# Editing a nanobody against a Streptomyces transcriptional regulator

The target is a transcriptional regulator from Streptomyces, or possibly one domain of it. The binder is a nanobody of 124 residues.

Target sequence: MSRCALCEAEFAPAPRGRPSRFCSDRCRKARHQRERTLRAQVERYNRLARLNPEPYSSMWASMAADAQADLSKLS

Starting nanobody: QVQLQESGGGLVQAGGSLKLSCTASGLLSEFDILGWFRQIARKKREFVASIDVSGGSTNYLDSVKGRFIISRDDAKNTLYLQMNSLKPEDTAVYYCAAIGLYDPGPPFDFKVYWGQGTQVTVSS

Co-folded model of the target and the binder:
Amino acid sequence: MSRCALCEAEFAPAPRGRPSRFCSDRCRKARHQRERTLRAQVERYNRLARLNPEPYSSMWASMAADAQADLSKLS
Amino acid sequence: QVQLQESGGGLVQAGGSLKLSCTASGLLSEFDILGWFRQIARKKREFVASIDVSGGSTNYLDSVKGRFIISRDDAKNTLYLQMNSLKPEDTAVYYCAAIGLYDPGPPFDFKVYWGQGTQVTVSS
């Protein structure tokens, strides 16, 4: 049994071919969309942290770090 | 135009708890980020906690992680800060903030609407 990389449901992998990380094409597409969203957030929040002073810079940096952590979990 | 109002501050002994509330003249759910900031006497205002409205992700100042919990109730149009295990170092004026992100191109902009602040005093 395999575990879906998005929804964590158990599923039976195909007996041949490249092993799938996802229980469905819907989960595969959703994971890629979440990845794109998180990458954009990391980039945006890091930029805001660089361009703005405190007290905002620390908030933006914290939000970038959390988005990066979430993105790393998808890898 | 958007006016924020905090409540729930007061005097509490070290180790105690308080729950701050913030509501607004407009819908808080229409902002991108909601947050709490504080100003300790003789210091600059500092970030405490935020919540991303669309995704619900929360972020905290390291010194308050595990003790403070930001949350919101859309039905009541209210942002909360549950403050537990309070220390004298937490003594400050606490401000609610609502943050709108604009995307007009470089440079990216945001606008912050501030509340009036509520005093939290933690005695030893």
């Amino acid at each position: 049994m395999s575990r879906c990389a998005l929804c964590e449901a158990e599923f039976a992998p195909a007996p041949r071919g490249r092993p799938s990380r996802f229980c469905s094409d819907r989960c595969r597409k959703a994971r890629h969309q979440r990845e794109r969203t998180l990458r954009a957030q990391v980039e945006r929040y890091n930029r805001l942290a660089r361009l703005n002073p405190e007290p905002y810079s620390s908030m933006w940096a914290s939000m970038a770090a959390d988005a990066q952590a979430d993105l790393s979990k998808l890898s | 135009q958007v006016q924020l109002q905090e409540s729930g501050g007061g005097l509490v002994q070290a180790g105690g708890s308080l729950k701050l509330s913030c509501t607004a003249s407009g819908l808080l759910s229409e902002f991108d980020i909601l947050g709490w900031f504080r100003q300790i006497a003789r210091k600059k205002r500092e970030f405490v906690a935020s919540i991303d409205v669309s995704g619900g992700s929360t972020n905290y100042l390291d010194s308050v992680k595990g003790r403070f919990i930001i949350s919101r109730d859309d039905a009541k149009n209210t942002l909360y800060l549950q403050m537990n295990s309070l220390k004298p170092e937490d003594t400050a004026v606490y401000y609610c903030a609502a943050i709108g992100l604009y995307d007009p191109g470089p440079p990216f902009d945001f606008k912050v609407y501030w509340g009036q602040g509520t005093q939290v005093t933690v005695s030893s």

Positions run sequentially along each chain and follow no antibody numbering scheme. The site is a mostly helical stretch of the target, where nonpolar L48, Y56, M59, W60 and M63 lie among polar residues such as R44, N52, S62 and D66. All three of the nanobody's CDR loops and part of its framework meet this surface.

Every structure here, and every rise, fall or tie in binding, is a computational estimate rather than a measurement. Each mutant is made from the best design so far, the reference, and compared with it.

## I to V at position 33, D to P at position 52

Q: The binder's I33, in CDR1, rests on the target's W60 and M63. Its D52, in CDR2, only grazes the target's Q41 and Y45. With valine and proline in their places, which ranks higher, mutant or reference?

A: The mutant is predicted to bind more strongly, and becomes the reference. V33 keeps both contacts and adds the target's M59, while P52 settles against M63. Removing a charge beside this nonpolar patch may help, but the edits' separate effects are unknown.

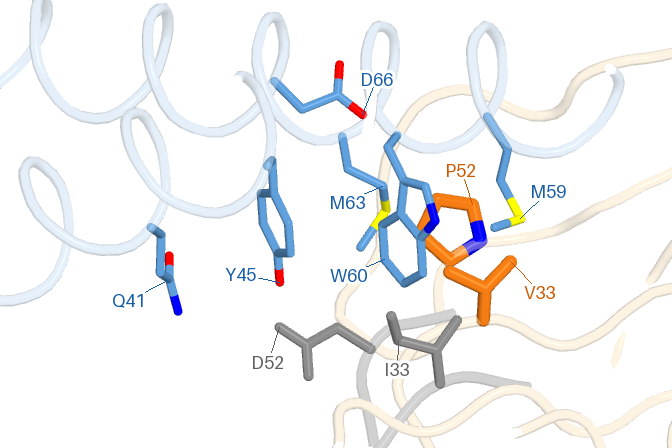
I to V at position 33 and D to P at position 52 near the target's Y45, M59, W60 and M63, with old side chains gray, new ones orange and target residues blue. Here and below, any dashes link polar atoms that lie close in one sampled model; the description keeps to bonds found in a majority of the models.

## L to M at position 101

Q: The binder's L101, in CDR3, lies against the target's R44 and W60. Should a methionine here be a priority to make?

A: There is no particular reason; predicted binding is unchanged, and the reference stays. M101 keeps R44 but trades W60 for L48. One flexible, greasy side chain seems to serve about as well as another.

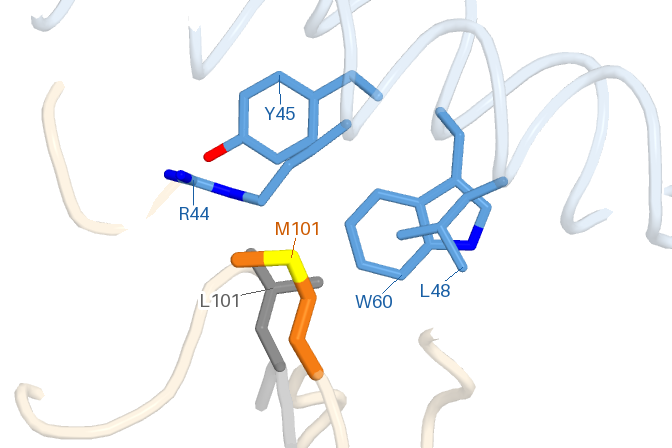
L to M at position 101, with the target's R44, Y45, L48 and W60.

## I to Y at position 99, F to V at position 110

Q: In CDR3, the binder's I99 touches the target's M59 and W60, and F110 touches N52, Y56 and W60. Does a mutant with tyrosine at 99 and valine at 110 outperform the reference?

A: No, it is predicted to do far worse, and is dropped. The model cannot place it reliably on the target. Tyrosine may crowd the space that isoleucine fits, valine may leave a hollow where the ring sat, or both.

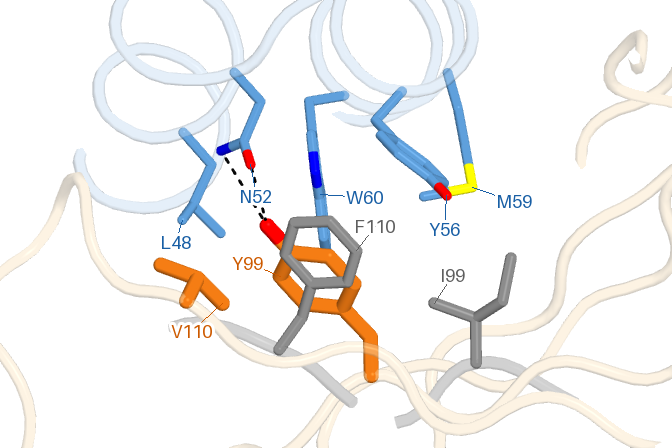
I to Y at position 99 and F to V at position 110, with the target's L48, N52, Y56, M59 and W60.

## S to T at position 57, D to Q at position 103

Q: The binder's S57, in CDR2, hydrogen-bonds to the target's D66, and D103, in CDR3, forms a salt bridge with the target's R44. Do threonine and glutamine, respectively, leave binding better or worse?

A: Neither; computed binding is about equal, so the reference stands. T57 retains a hydroxyl and the bonding to D66, while Q103 only brushes R44. The salt bridge appears dispensable, perhaps because water competes for these charges.

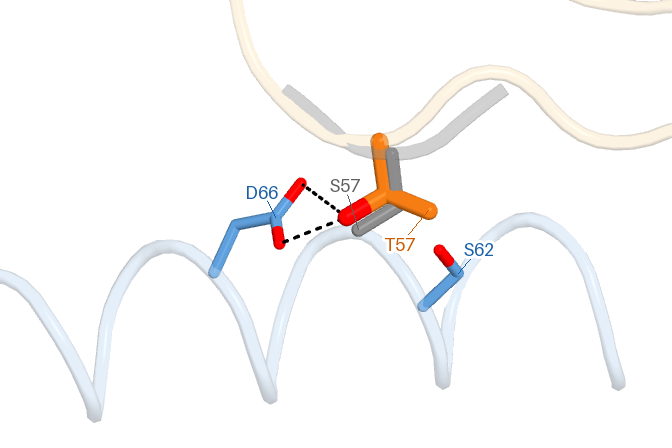
S to T at position 57, with the target's S62 and D66.

## P to I at position 52, P to D at position 107

Q: The binder's P52 sits on the target's M63, and P107, in CDR3, just skims the target's R44 and L48. How does isoleucine at 52 with aspartate at 107 rank against the reference?

A: They look equivalent in the prediction, and neither edit is kept. I52 reaches Y45 as well as M63, while D107 comes only faintly into contact with R47 and L51. Both edits could be neutral, or one could offset the other.

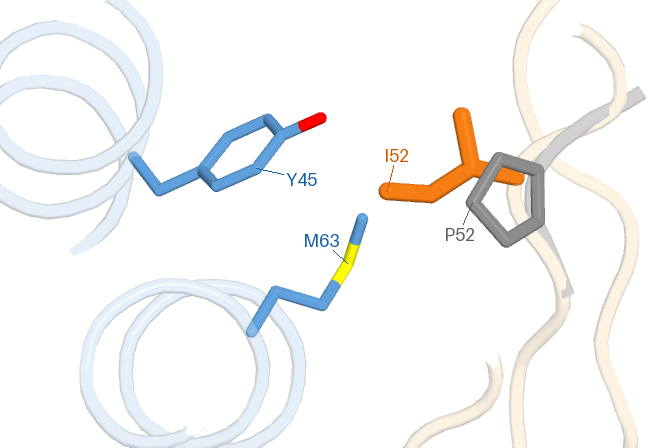
P to I at position 52, with the target's Y45 and M63 and the old binder laid onto the new pose.

## N to Q at position 59, I to A at position 99

Q: The binder's N59, in CDR2, hydrogen-bonds to the target's S62, and I99 covers the target's M59 and W60. Is glutamine at 59 with alanine at 99 worth prioritizing?

A: No, predicted binding falls sharply, and the reference remains. No trustworthy binding arrangement emerges. Alanine probably leaves a cavity, though the longer glutamine may also fit poorly. Both mutants that replace I99 fare badly, but each carries another edit.

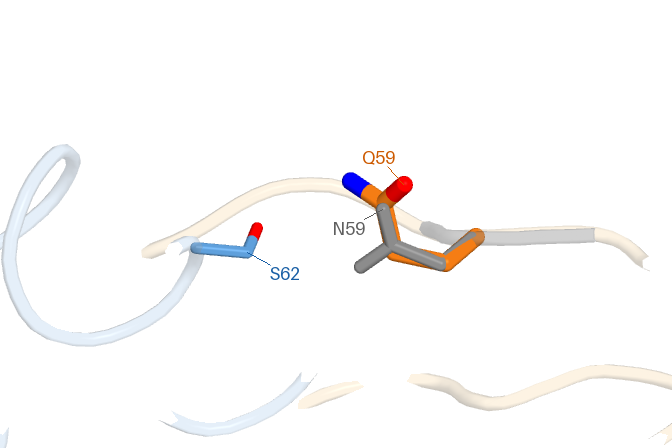
N to Q at position 59, with the target's S62 and the mutant laid onto the earlier design's pose.

## G to K at position 56, F to Y at position 110

Q: The binder's G56, in CDR2, scarcely meets the target's D66, while F110 nestles against N52, Y56 and W60. Do lysine at 56 and tyrosine at 110 beat the reference?

A: No, the mutant is predicted to underperform, and is set aside. K56 leans on D66 and forms a salt bridge with D70, but approaches the target's like-charged K73. Y110 keeps the ring's contacts. Charge repulsion, loss of glycine's backbone freedom or a poorly accommodated hydroxyl could each be the cost.

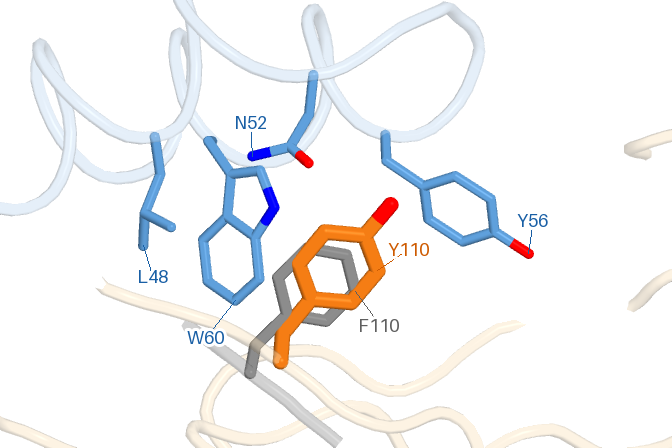
F to Y at position 110, with the target's L48, N52, Y56 and W60.

## V to T at position 33

Q: The binder's V33 contacts the target's M59, W60 and M63. Is binding better or worse with threonine, similar in shape but polar?

A: Neither; it is computed to be about equal, and valine stays. T33 holds on to M63 alone, which suggests that this position's other contacts contribute little.

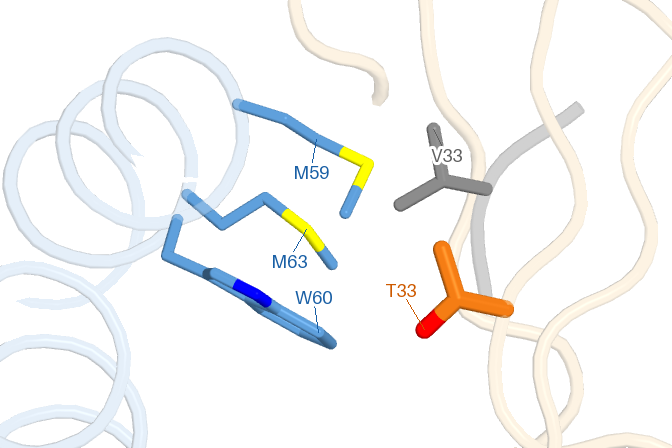
V to T at position 33, with the target's M59, W60 and M63.

## S to T at position 57, Y to W at position 102

Q: The binder's S57 bonds to the target's D66, and the backbone of Y102, in CDR3, hydrogen-bonds to the target's R44. Which binds more strongly, the reference or a mutant with threonine at 57 and tryptophan at 102?

A: Neither, by prediction, so the reference holds. T57 again preserves the bonding to D66, while W102 makes no lasting contact. Another polar link to R44 seems expendable.

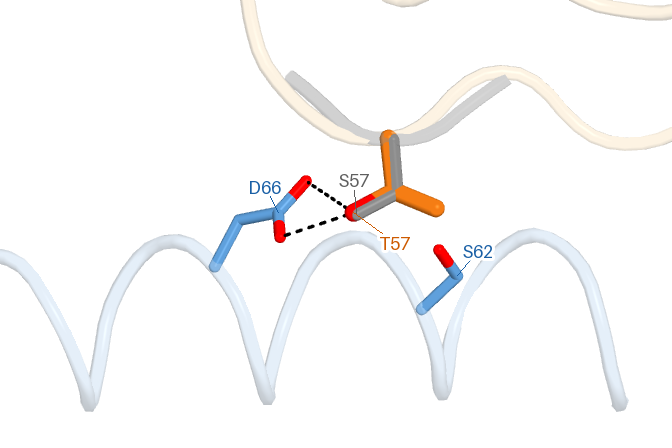
S to T at position 57, with the target's S62 and D66.

## S to K at position 57

Q: The binder's S57 offers hydrogen bonds to the target's acidic D66. Should a positively charged lysine take priority?

A: Not especially; expected binding is unchanged, and serine stays. K57 gives up those bonds, lies along D66 and forms a salt bridge with D70, close to the target's K73. The gains and losses plausibly cancel.

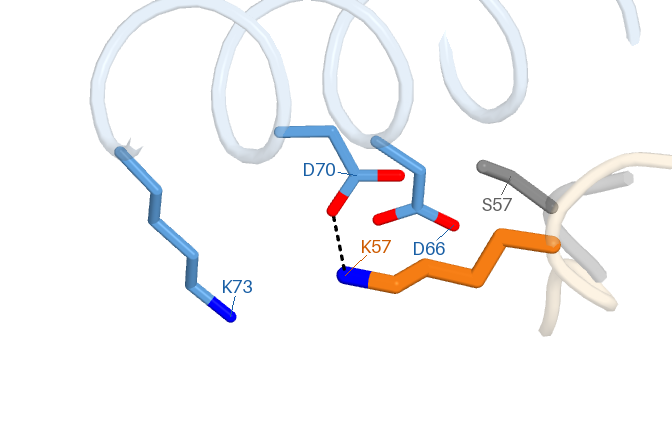
S to K at position 57, with the target's D66, D70 and K73 and the old binder laid onto the new pose.

## P to Q at position 106

Q: The binder's P106, in CDR3, has no persistent contact with the target. Does glutamine here outperform the reference?

A: Yes, it is predicted to, and this mutant becomes the reference. Q106 makes no persistent contact either, and the small shifts elsewhere do not explain the gain. Removing proline's constraint might let the loop settle more favorably.

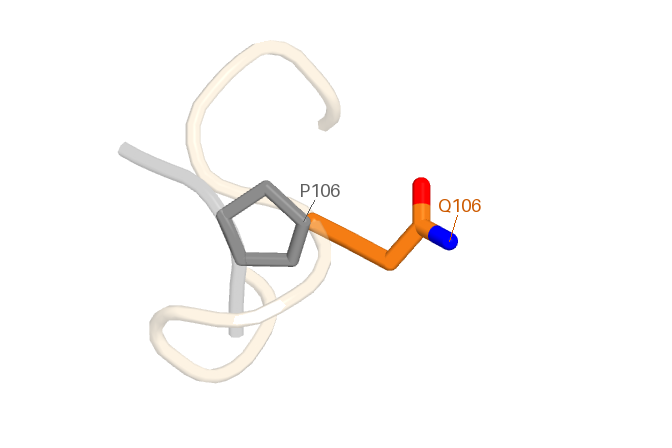
P to Q at position 106, with no target residue close enough to be drawn.

## T to I at position 58, P to I at position 107

Q: The binder's T58, in CDR2, only brushes the target's D66, and P107 now stays clear of the target. Does isoleucine at both leave binding better or worse?

A: Worse, by prediction, and the mutant is discarded. Neither isoleucine engages the target, and the binder's N59 swaps its hydrogen bond from D66 to S62. The edits may disturb the loops while adding greasy surface that finds no partner.

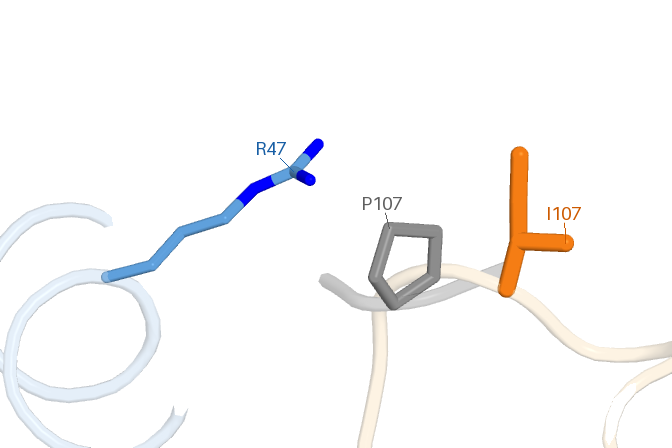
P to I at position 107, with the target's R47.

## S to H at position 57, P to M at position 107

Q: In the current reference, the binder's S57 hydrogen-bonds to the target's D70, and P107 has no regular partner. Rank histidine at 57 with methionine at 107 against it: which is stronger?

A: The reference is predicted to bind more strongly, and stays. H57 keeps the bond and presses against D66 and D70, while M107 merely grazes R44. Since position 57 accepts threonine and lysine, suspicion leans toward another greasy residue at 107, though that edit is not isolated.

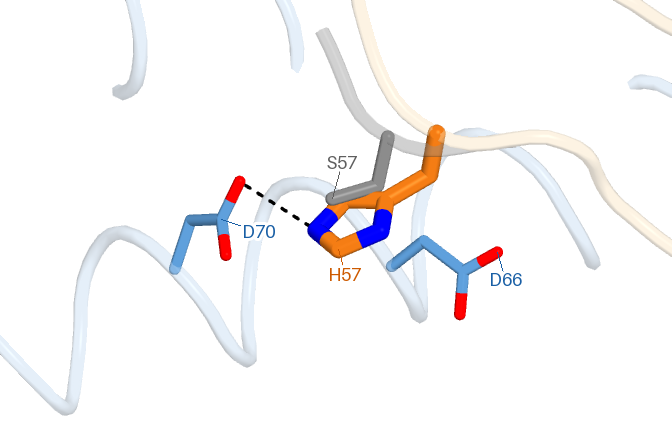
S to H at position 57, with the target's D66 and D70.

## P to I at position 52, N to S at position 59

Q: The binder's P52 touches the target's M63, while N59 lies against S62, M63 and D66 and hydrogen-bonds to D66. Should isoleucine at 52 with serine at 59 be prioritized?

A: Yes, predicted binding rises, and this becomes the reference. I52 spans Y45 and M63, and S59 keeps the bond to D66. The binder's Y60 backbone now bonds to S62, and its W114 to Y56. The smaller serine may let the surfaces fit more closely. I52 gave no net gain with a different partner edit, so serine or the combination may matter.

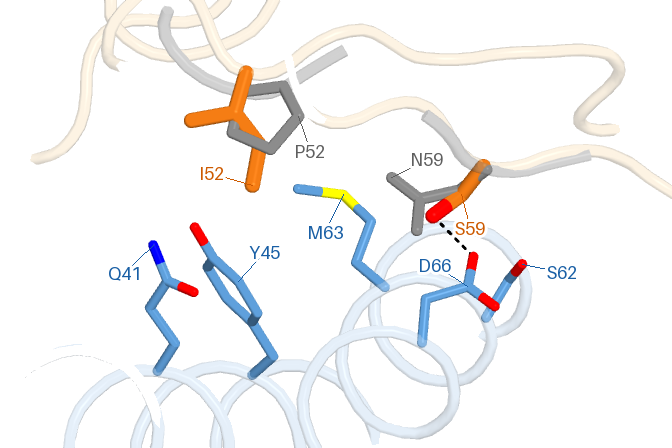
N to S at position 59 and P to I at position 52, with the target's Y45, S62, M63 and D66.

## S to P at position 59, F to G at position 110

Q: The binder's S59 hydrogen-bonds to the target's D66, and F110 sits among L48, N52, Y56 and W60. Does proline at 59 with glycine at 110 outperform the reference?

A: No, it is predicted to fall far short, and is dropped. P59 touches S62 and M63 but cannot donate the hydrogen bond. G110 loses all the ring's contacts, and the binder's I99 slips off W60. The emptied aromatic position is a likely cause, though proline may share the blame.

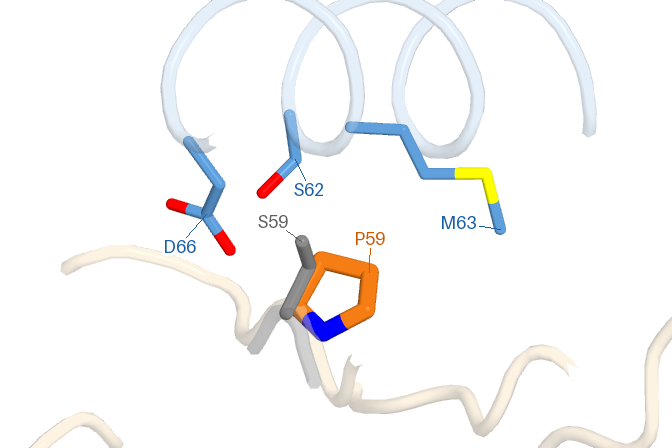
S to P at position 59, with the target's S62, M63 and D66.

## S to N at position 59, P to L at position 104

Q: The binder's S59 touches the target's S62 and M63 and bonds to D66, while P104, in CDR3, makes no sustained contact. With asparagine at 59 and leucine at 104, does the nanobody hold the target more tightly than the reference does, or less?

A: Less tightly, as computed, so the reference stays. N59 touches D66 without the hydrogen bond, and L104 finds no partner. CDR3 contacts also shift: the binder's D103 gains a salt bridge with R44, but D109 loses L48 and N52. This fits a preference for serine at 59, although a reshaped loop could equally explain it.

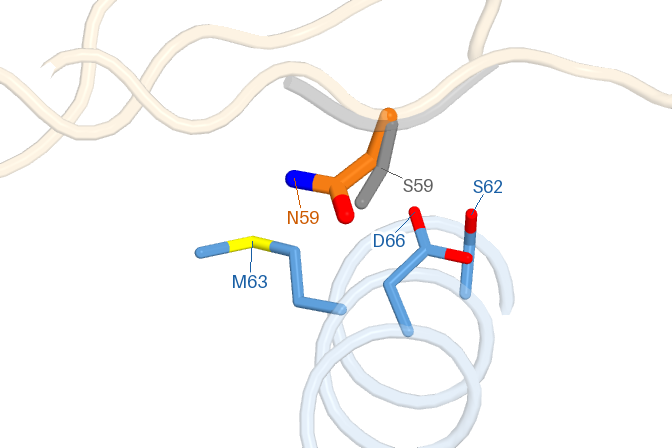
S to N at position 59, with the target's S62, M63 and D66.

## The resulting design

The best design carries I to V at position 33, D to I at position 52 (by way of proline), N to S at position 59 and P to Q at position 106. It is predicted to bind far better than the starting nanobody, with moderate confidence in the modelled interface.

Final nanobody: QVQLQESGGGLVQAGGSLKLSCTASGLLSEFDVLGWFRQIARKKREFVASIIVSGGSTSYLDSVKGRFIISRDDAKNTLYLQMNSLKPEDTAVYYCAAIGLYDPGQPFDFKVYWGQGTQVTVSS

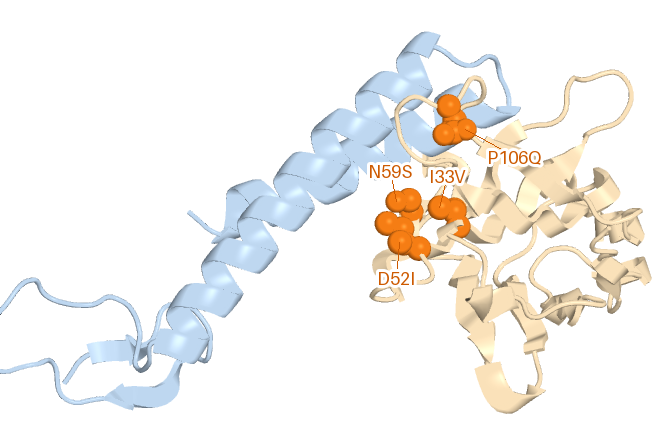
The whole final complex, with the target pale blue, the binder pale orange and side chains that differ from the start as orange spheres.

## What this target wants from a binder

The predictions favor close nonpolar cover for the target's L48, Y56, M59, W60 and M63. In the binder, that means isoleucine at 99 and phenylalanine at 110, supported by leucine or methionine at 101, V112, and framework residues F37, F47 and W114. Every mutant altering 99 or 110 ranks lower, although always with another edit present.

Around this core, they favor a small branched residue at binder position 33, a nonpolar one at 52 facing the target's Y45 and M63, and serine at 59 bonding to D66. Glutamine is preferred to proline at 106, for reasons the contacts do not reveal. Position 57 accepts serine, threonine or lysine.

The predictions give no sign of a reward for salt bridges to the target's R44 or D70. They argue against shrinking or enlarging the binder's side chains at 99 and 110 and, more tentatively, against greasy residues at 58, 104 and 107, where they find little to touch.